User: The target is a DUF4376 domain-containing protein from Mesorhizobium.

Target sequence: MMDASAIVAVSFQDGSVGRMQLFGGSADEEIQVQVDQNTETWAAIGLKAVSWHRCELTDFPVDHHDFRNAWTVADGKIVVDLEKAREVTRQRLRAERAPVLAEKDIDAFKAMEAGDTAALAVVSAEKQRLRDITQLPAIEAAKTIADLRAVKLGGQQSPATSTPQLSSRRKETPQCA

Starting minibinder: SLDDFNVRKYDSGAVEVIDKDGLFTMYIYKKDNKYYVSYLMRPGGEYSDEEVEELIKEYIKLVN

This is the structural model for those sequences.
Amino acid sequence: MMDASAIVAVSFQDGSVGRMQLFGGSADEEIQVQVDQNTETWAAIGLKAVSWHRCELTDFPVDHHDFRNAWTVADGKIVVDLEKAREVTRQRLRAERAPVLAEKDIDAFKAMEAGDTAALAVVSAEKQRLRDITQLPAIEAAKTIADLRAVKLGGQQSPATSTPQLSSRRKETPQCA
Amino acid sequence: SLDDFNVRKYDSGAVEVIDKDGLFTMYIYKKDNKYYVSYLMRPGGEYSDEEVEELIKEYIKLVN
Repeated sequence: MMDASAIVAVSFQDGSVGRMQLFGGSADEEIQVQVDQNTETWAAIGLKAVSWHRCELTDFPVDHHDFRNAWTVADGKIVVDLEKAREVTRQRLRAERAPVLAEKDIDAFKAMEAGDTAALAVVSAEKQRLRDITQLPAIEAAKTIADLRAVKLGGQQSPATSTPQLSSRRKETPQCA
Repeated sequence: SLDDFNVRKYDSGAVEVIDKDGLFTMYIYKKDNKYYVSYLMRPGGEYSDEEVEELIKEYIKLVN
């Protein structure tokens, strides 16, 4: 495992933050050289560094690497912006649902070929739930990163098929006619 | 995987490694017989420290 000689938070014009790690050099001039050398690369993806500051790995949110897209600087510390973290969660759910929606397309086709109206209704409801997954109230209600991690693609099922109460042990006597 | 990166070599002998989405950038060069590496992991880049170390080991070989 290599130990970094410097750890730097690079702030970009869109308010996002990147973690830069250097090996072999730690002087301010070396950090600036590295930032300058990345100018064209970052410009190609729409980013411009506006500042940087030295930090330690412990200045970054521990165990929140899955929310790096939501990092920002607040009071000299790198923190997770909760509203950006909601968007990270929505993007995760969009990526997760894509293969599941593809499987449901196949299931819908099979139900239509079989004329199975009940199966088609279940699949259609599930597809709609998945299309609406990024509108789950739990995303807006979340107050922590742990709340957002708990939002799962399969956290809601299609509405259960109602079972009519058909226990007709009553009797049984209607007769024909 | 190492196949997911675009690699460019500069006239200086330095090597640049960028993932396909531009969320990870790494720059390796040699000065005074010492190697210097920097990388930046933008939000959305999800490379572990081990994956980064593998990238360094692989691409430092190209540096002049």

Advisor: All structures and binding outcomes here are computed predictions, with no experiment behind them.

User: What does T to M at binder position 25 do?

Advisor: It is predicted to weaken binding. T25, in the binder's third strand, hydrogen bonds to target N38. Methionine is longer and lacks the hydroxyl, which may be why the variant has no reliable docked position. The starting design remains the current lead.

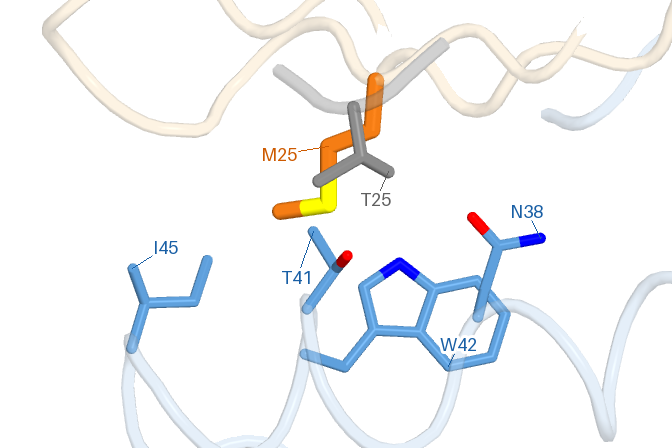
T to M at position 25 near target N38, T41 and W42, with the old side chain gray, the new one orange and target residues blue. Here and below, any dashes link polar atoms that lie close in one sampled model; the discussion ignores those that don't recur across predictions.

User: What about K to N at position 34 with R to P at position 42?

Advisor: Predicted affinity is about the same, and neither mutation is kept. Binder K34 touches target G24 and bonds to its backbone, while asparagine makes no lasting contact. In the binder's loop, P42 rests on target I45 where arginine met L47, and neighboring P43 takes over L47, perhaps compensating.

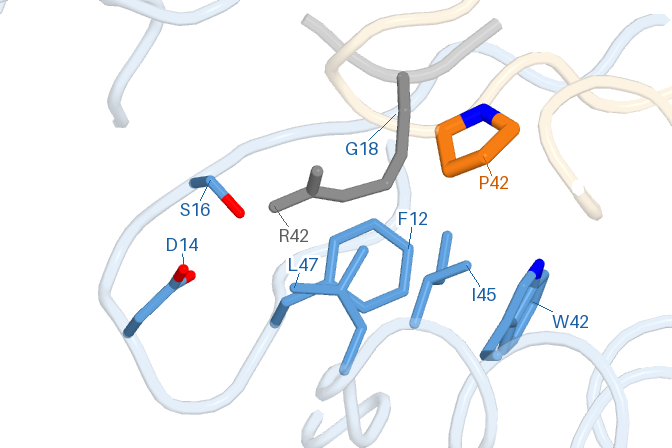
R to P at position 42, with target W42, I45 and L47.

User: And L to Q at position 40?

Advisor: The modelled interface deteriorates, so the lead stands. L40, in the binder's fourth strand, nestles among target V10, F12, G18, M20 and W42. With glutamine, no dependable complex emerges, probably because a polar amide is costly to bury in this hydrophobic pocket.

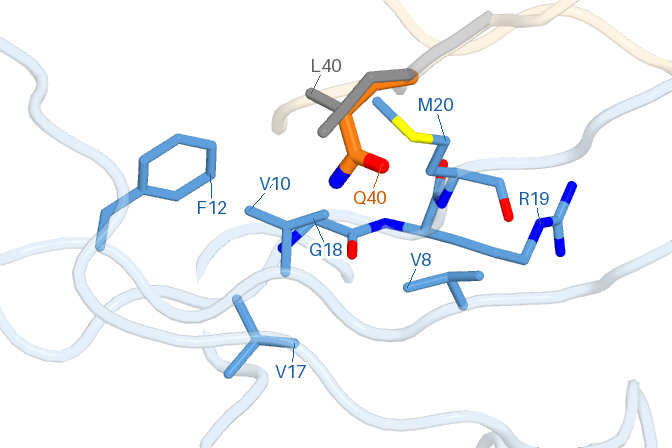
L to Q at position 40, overlaid on the earlier pose, with target V10, F12 and M20.

User: How does Y to R at position 27 fare?

Advisor: Predicted affinity increases greatly, making this the current lead. Tyrosine in the third strand lies against target Q37. Arginine keeps that contact and adds a hydrogen bond, plausibly suiting this polar helix face. Binder Y29 also gains contact with target Q34, and binder E46 with target R68.

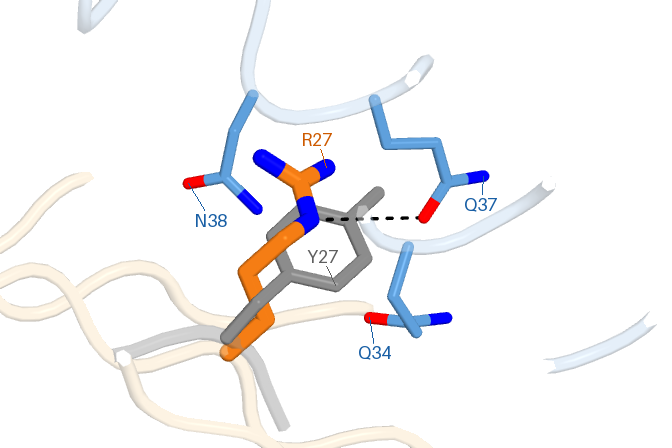
Y to R at position 27, with target Q34, Q37 and N38.

User: What happens with T to P at position 25?

Advisor: This is predicted to weaken binding and is dropped. In the current lead, T25 hydrogen bonds to target N38 and W42 and touches T41. Proline retains only the T41 contact. It has no hydroxyl and may also distort the strand.

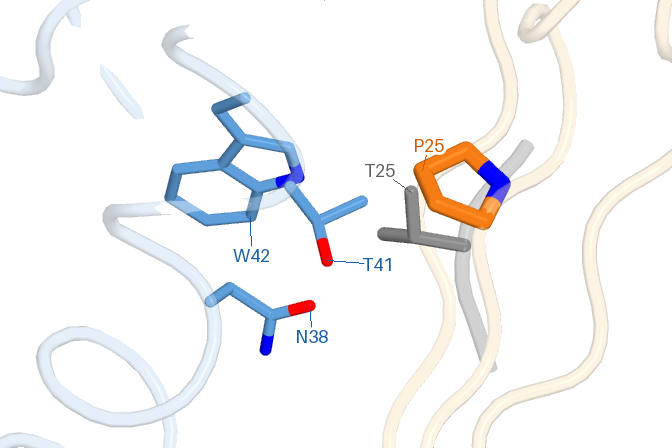
T to P at position 25, with target N38, T41 and W42.

User: Suppose we combine Y to L at position 10 with R to Y at position 27?

Advisor: The modelled interface improves, and the pair is carried forward. Restored Y27 still lies on target Q37 but loses arginine's hydrogen bond. In the first strand, Y10 had no stable target contact, and leucine only grazes Q37. This design differs from the start only at position 10, so leucine helps in that comparison, though the contacts do not show why.

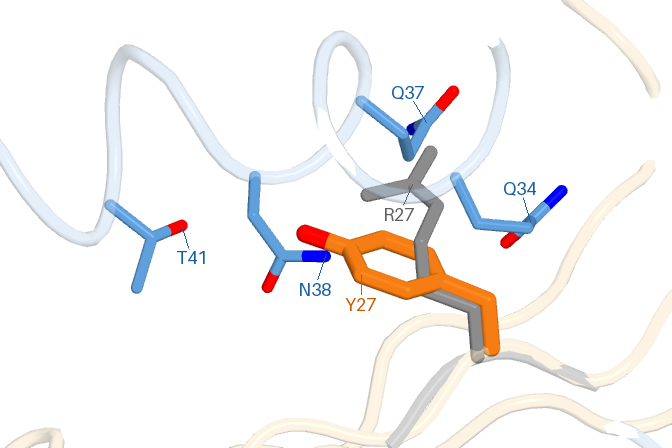
R to Y at position 27, with target Q34, Q37 and N38.

User: What about L to V at position 40 and V to L at position 52?

Advisor: Predicted affinity hardly moves, so the lead is unchanged. Valine keeps target G18, M20 and W42 but no longer reaches V10, F12 or R19, suggesting the pocket tolerates a somewhat smaller hydrophobic residue. Position 52, in the binder's helix, has no persistent target contact either way.

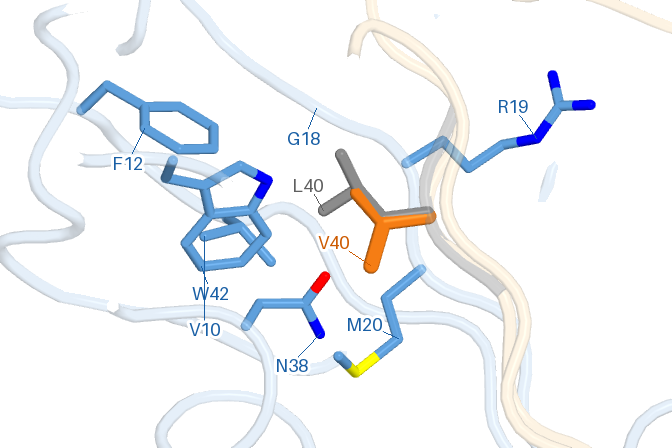
L to V at position 40, with target F12, M20 and W42.

User: What follows from E to D at position 16 and E to T at position 46?

Advisor: Together they are predicted to strengthen binding, and both join the current lead. E16, in the second strand, only brushes target T41, whereas the shorter aspartate sits against it and forms a hydrogen bond. Threonine in the loop gives up glutamate's hydrogen bond to target H65 and salt bridge to R68. The binder shifts, bringing its I18 onto target I45 and its T25 onto W42. A closer fit along that helix may outweigh the losses, but neither mutation can be credited alone.

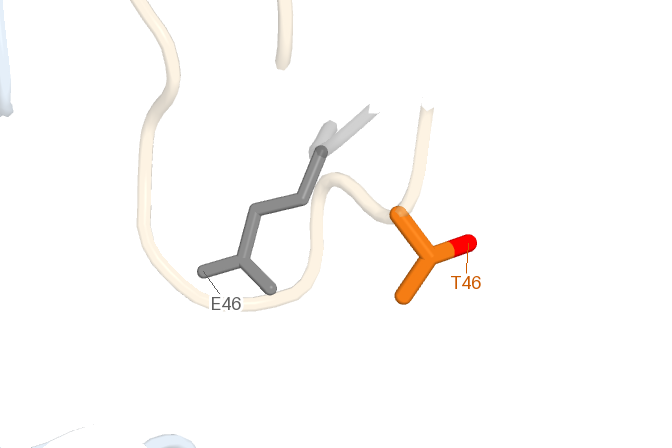
E to T at position 46, with the old binder overlaid on the new pose and no target residue near enough to draw.

User: And E to L at position 53?

Advisor: The modelled interface is essentially unchanged, and the mutation is not adopted. E53, in the binder's helix, touches target M1 and bonds to the backbone of M1 and M2. Leucine leans on M2 instead, so hydrophobic contact may substitute for those bonds.

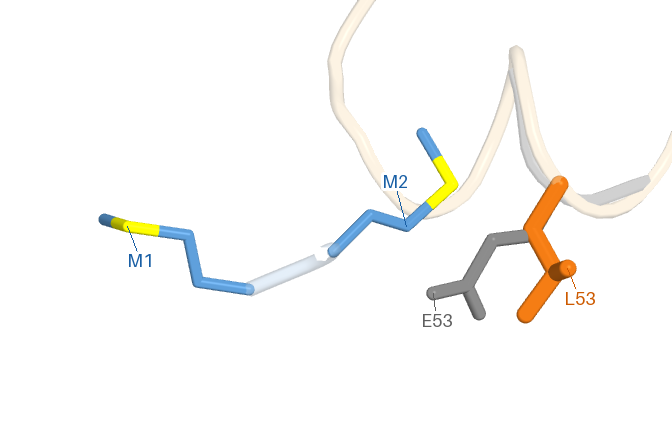
E to L at position 53, with target M1 and M2.

User: How about I to Y at position 18 with S to Q at position 38?

Advisor: Predicted affinity decreases sharply, and both are discarded. Binder I18 rests on target T41 and I45, but tyrosine holds neither. S38, in the fourth strand, touches target L22 and hydrogen bonds to N38. Glutamine reaches M20, L22 and Q34 but loses that bond. Either larger side chain could be spoiling the fit.

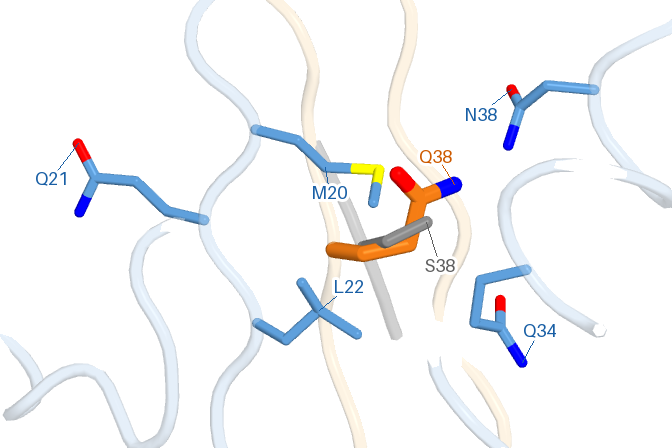
S to Q at position 38, with target M20, L22, Q34 and N38.

User: What do T to Y at position 25 and Y to L at position 39 do?

Advisor: The modelled interface deteriorates badly, leaving the lead in place. Y25 bonds to target T41 but abandons W42, and binder D16 and I18 lose T41, perhaps displaced by the ring. L39 preserves the backbone pairing with target Q21 but loses tyrosine's additional hydrogen bond there and its contact with F23. Either change could be responsible.

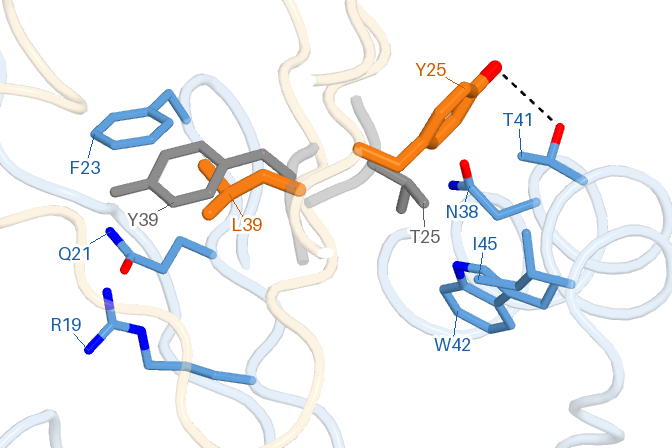
T to Y at position 25 and Y to L at position 39, with target Q21, F23, T41 and W42.

User: What about L to A at position 40 and R to N at position 42?

Advisor: The pair is predicted to weaken binding greatly and is set aside. Alanine touches only target M20, giving up F12, G18 and W42. Asparagine trades target L47 for a hydrogen bond to W42. The binder shifts, and its D16 and I18 leave target T41. An underfilled pocket is a plausible cause, though asparagine may contribute.

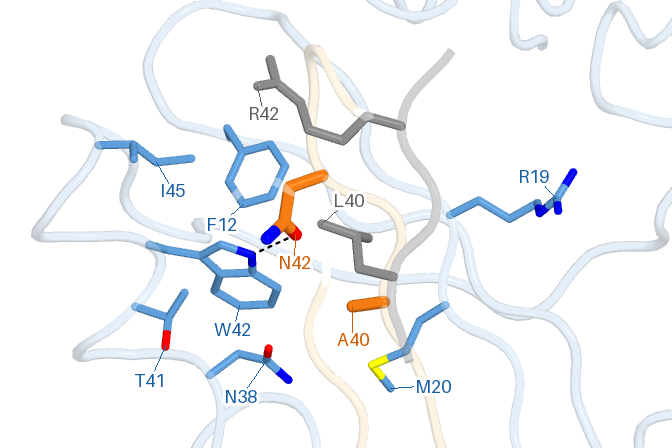
L to A at position 40 and R to N at position 42, with target F12, M20 and W42.

User: And R to K at position 8 with D to S at position 16?

Advisor: Predicted affinity stays roughly level, so the current lead stays too. Binder R8 only skims target E40, T41 and A44, and lysine makes no lasting contact. Serine preserves aspartate's hydrogen bond to T41, suggesting that a short polar group suffices without the charge.

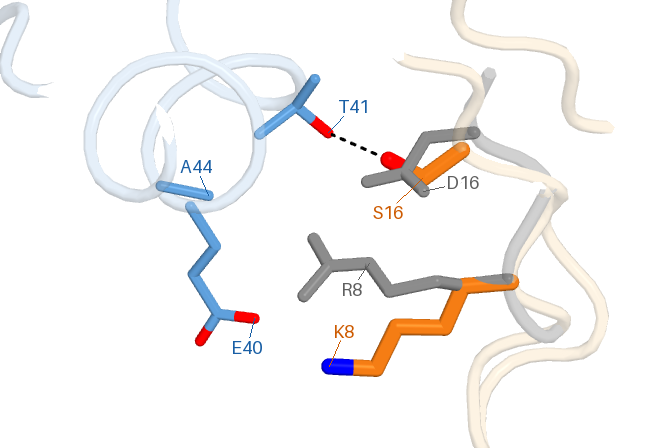
R to K at position 8 and D to S at position 16, with target E40, T41 and A44.

User: How does L to R at position 40 turn out?

Advisor: Predicted affinity decreases steeply, and leucine stays. It contacts target F12, G18, M20 and W42, whereas the arginine variant cannot be placed with confidence. A long, charged side chain probably suits this hydrophobic pocket poorly.

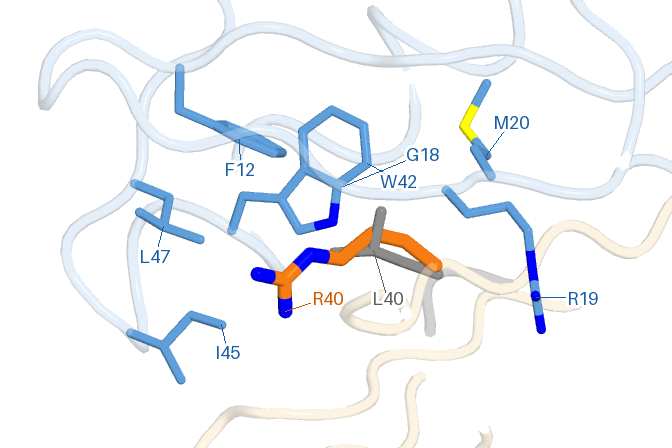
L to R at position 40, with target F12, M20 and W42.

User: What about I to L at position 18 with L to A at position 40?

Advisor: The modelled interface deteriorates severely, and neither is retained. No reliable arrangement replaces the lead's, where I18 meets target T41 and I45 and L40 fills the pocket. Both designs with A40 fare poorly, which casts suspicion on alanine, but each carries another mutation.

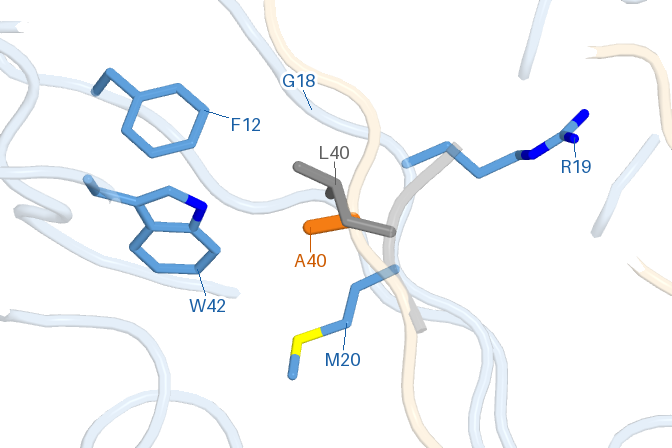
L to A at position 40, with target F12, G18, M20 and W42.

User: What comes of R to Y at position 8 and T to N at position 25?

Advisor: They are predicted to weaken binding substantially, so the lead holds. Y8 loses arginine's faint target contacts. N25 hydrogen bonds to target N38 and W42 and touches T41, but no longer packs against W42, and binder I18 loses target I45. Threonine's branched shape may matter alongside its polarity, though the effect of Y8 cannot be separated.

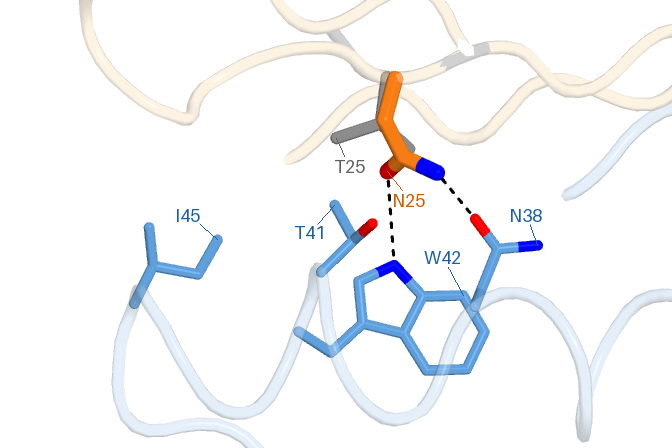
T to N at position 25, with target N38, T41 and W42.

User: And M to Q at position 41 with P to Y at position 43?

Advisor: Predicted affinity decreases, and these are not kept. Q41, at the end of the fourth strand, maintains backbone pairing with target R19 but loses methionine's packing against it. In the loop, Y43 keeps proline's contacts with target R68 and W71 but loses H65. Lost packing or a looser loop could be responsible.

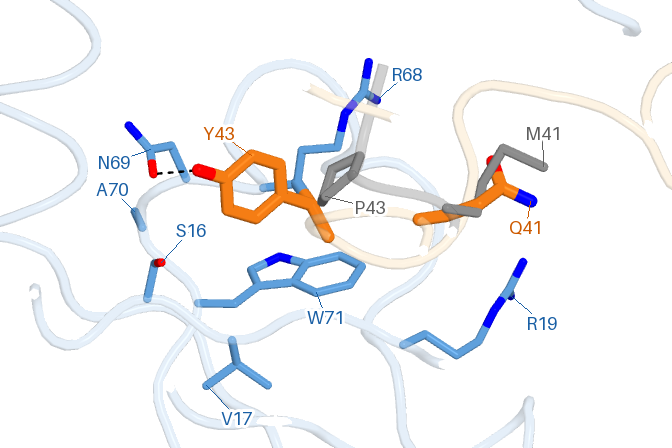
M to Q at position 41 and P to Y at position 43, with target R19, R68 and W71.

User: Which design is best overall, and what does this target want?

Advisor: The best comes from round eight and carries Y to L at position 10, E to D at position 16 and E to T at position 46. Its modelled interface is confident, and its predicted affinity is far above the starting design's.

Final sequence: SLDDFNVRKLDSGAVDVIDKDGLFTMYIYKKDNKYYVSYLMRPGGTYSDEEVEELIKEYIKLVN

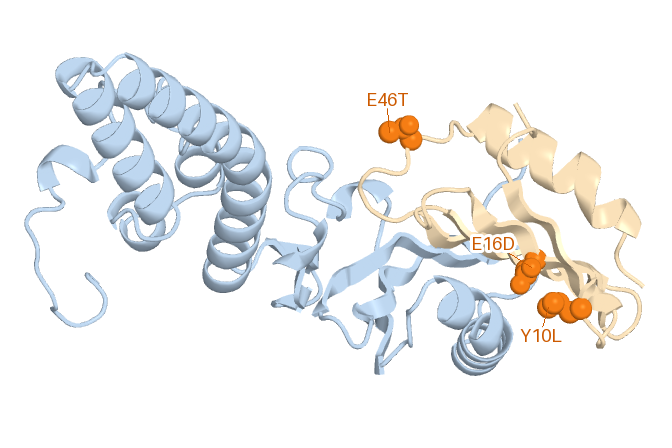
The final complex, with the target pale blue, the binder pale orange and side chains that differ from the start as orange spheres.

The predictions favor a binder strand whose V37, Y39 and M41 pair backbone to backbone with target F23, Q21 and R19. Position 40 needs a medium-sized hydrophobic side chain for the pocket around target F12, M20 and W42. Leucine fits and valine appears tolerated, while glutamine, arginine and probably alanine are best avoided.

Along the target's helix, they favor threonine at binder position 25, a short polar residue at 16 for target T41, and tyrosine or arginine at 27 for target Q37. Leucine at 10 is favored despite making little contact. Binder I18, S38, Y39, M41 and P43 are worth preserving, although they were changed only in pairs. Positions 34, 42 and 53 seem more forgiving. At position 25, the predictions argue against proline and bulky side chains.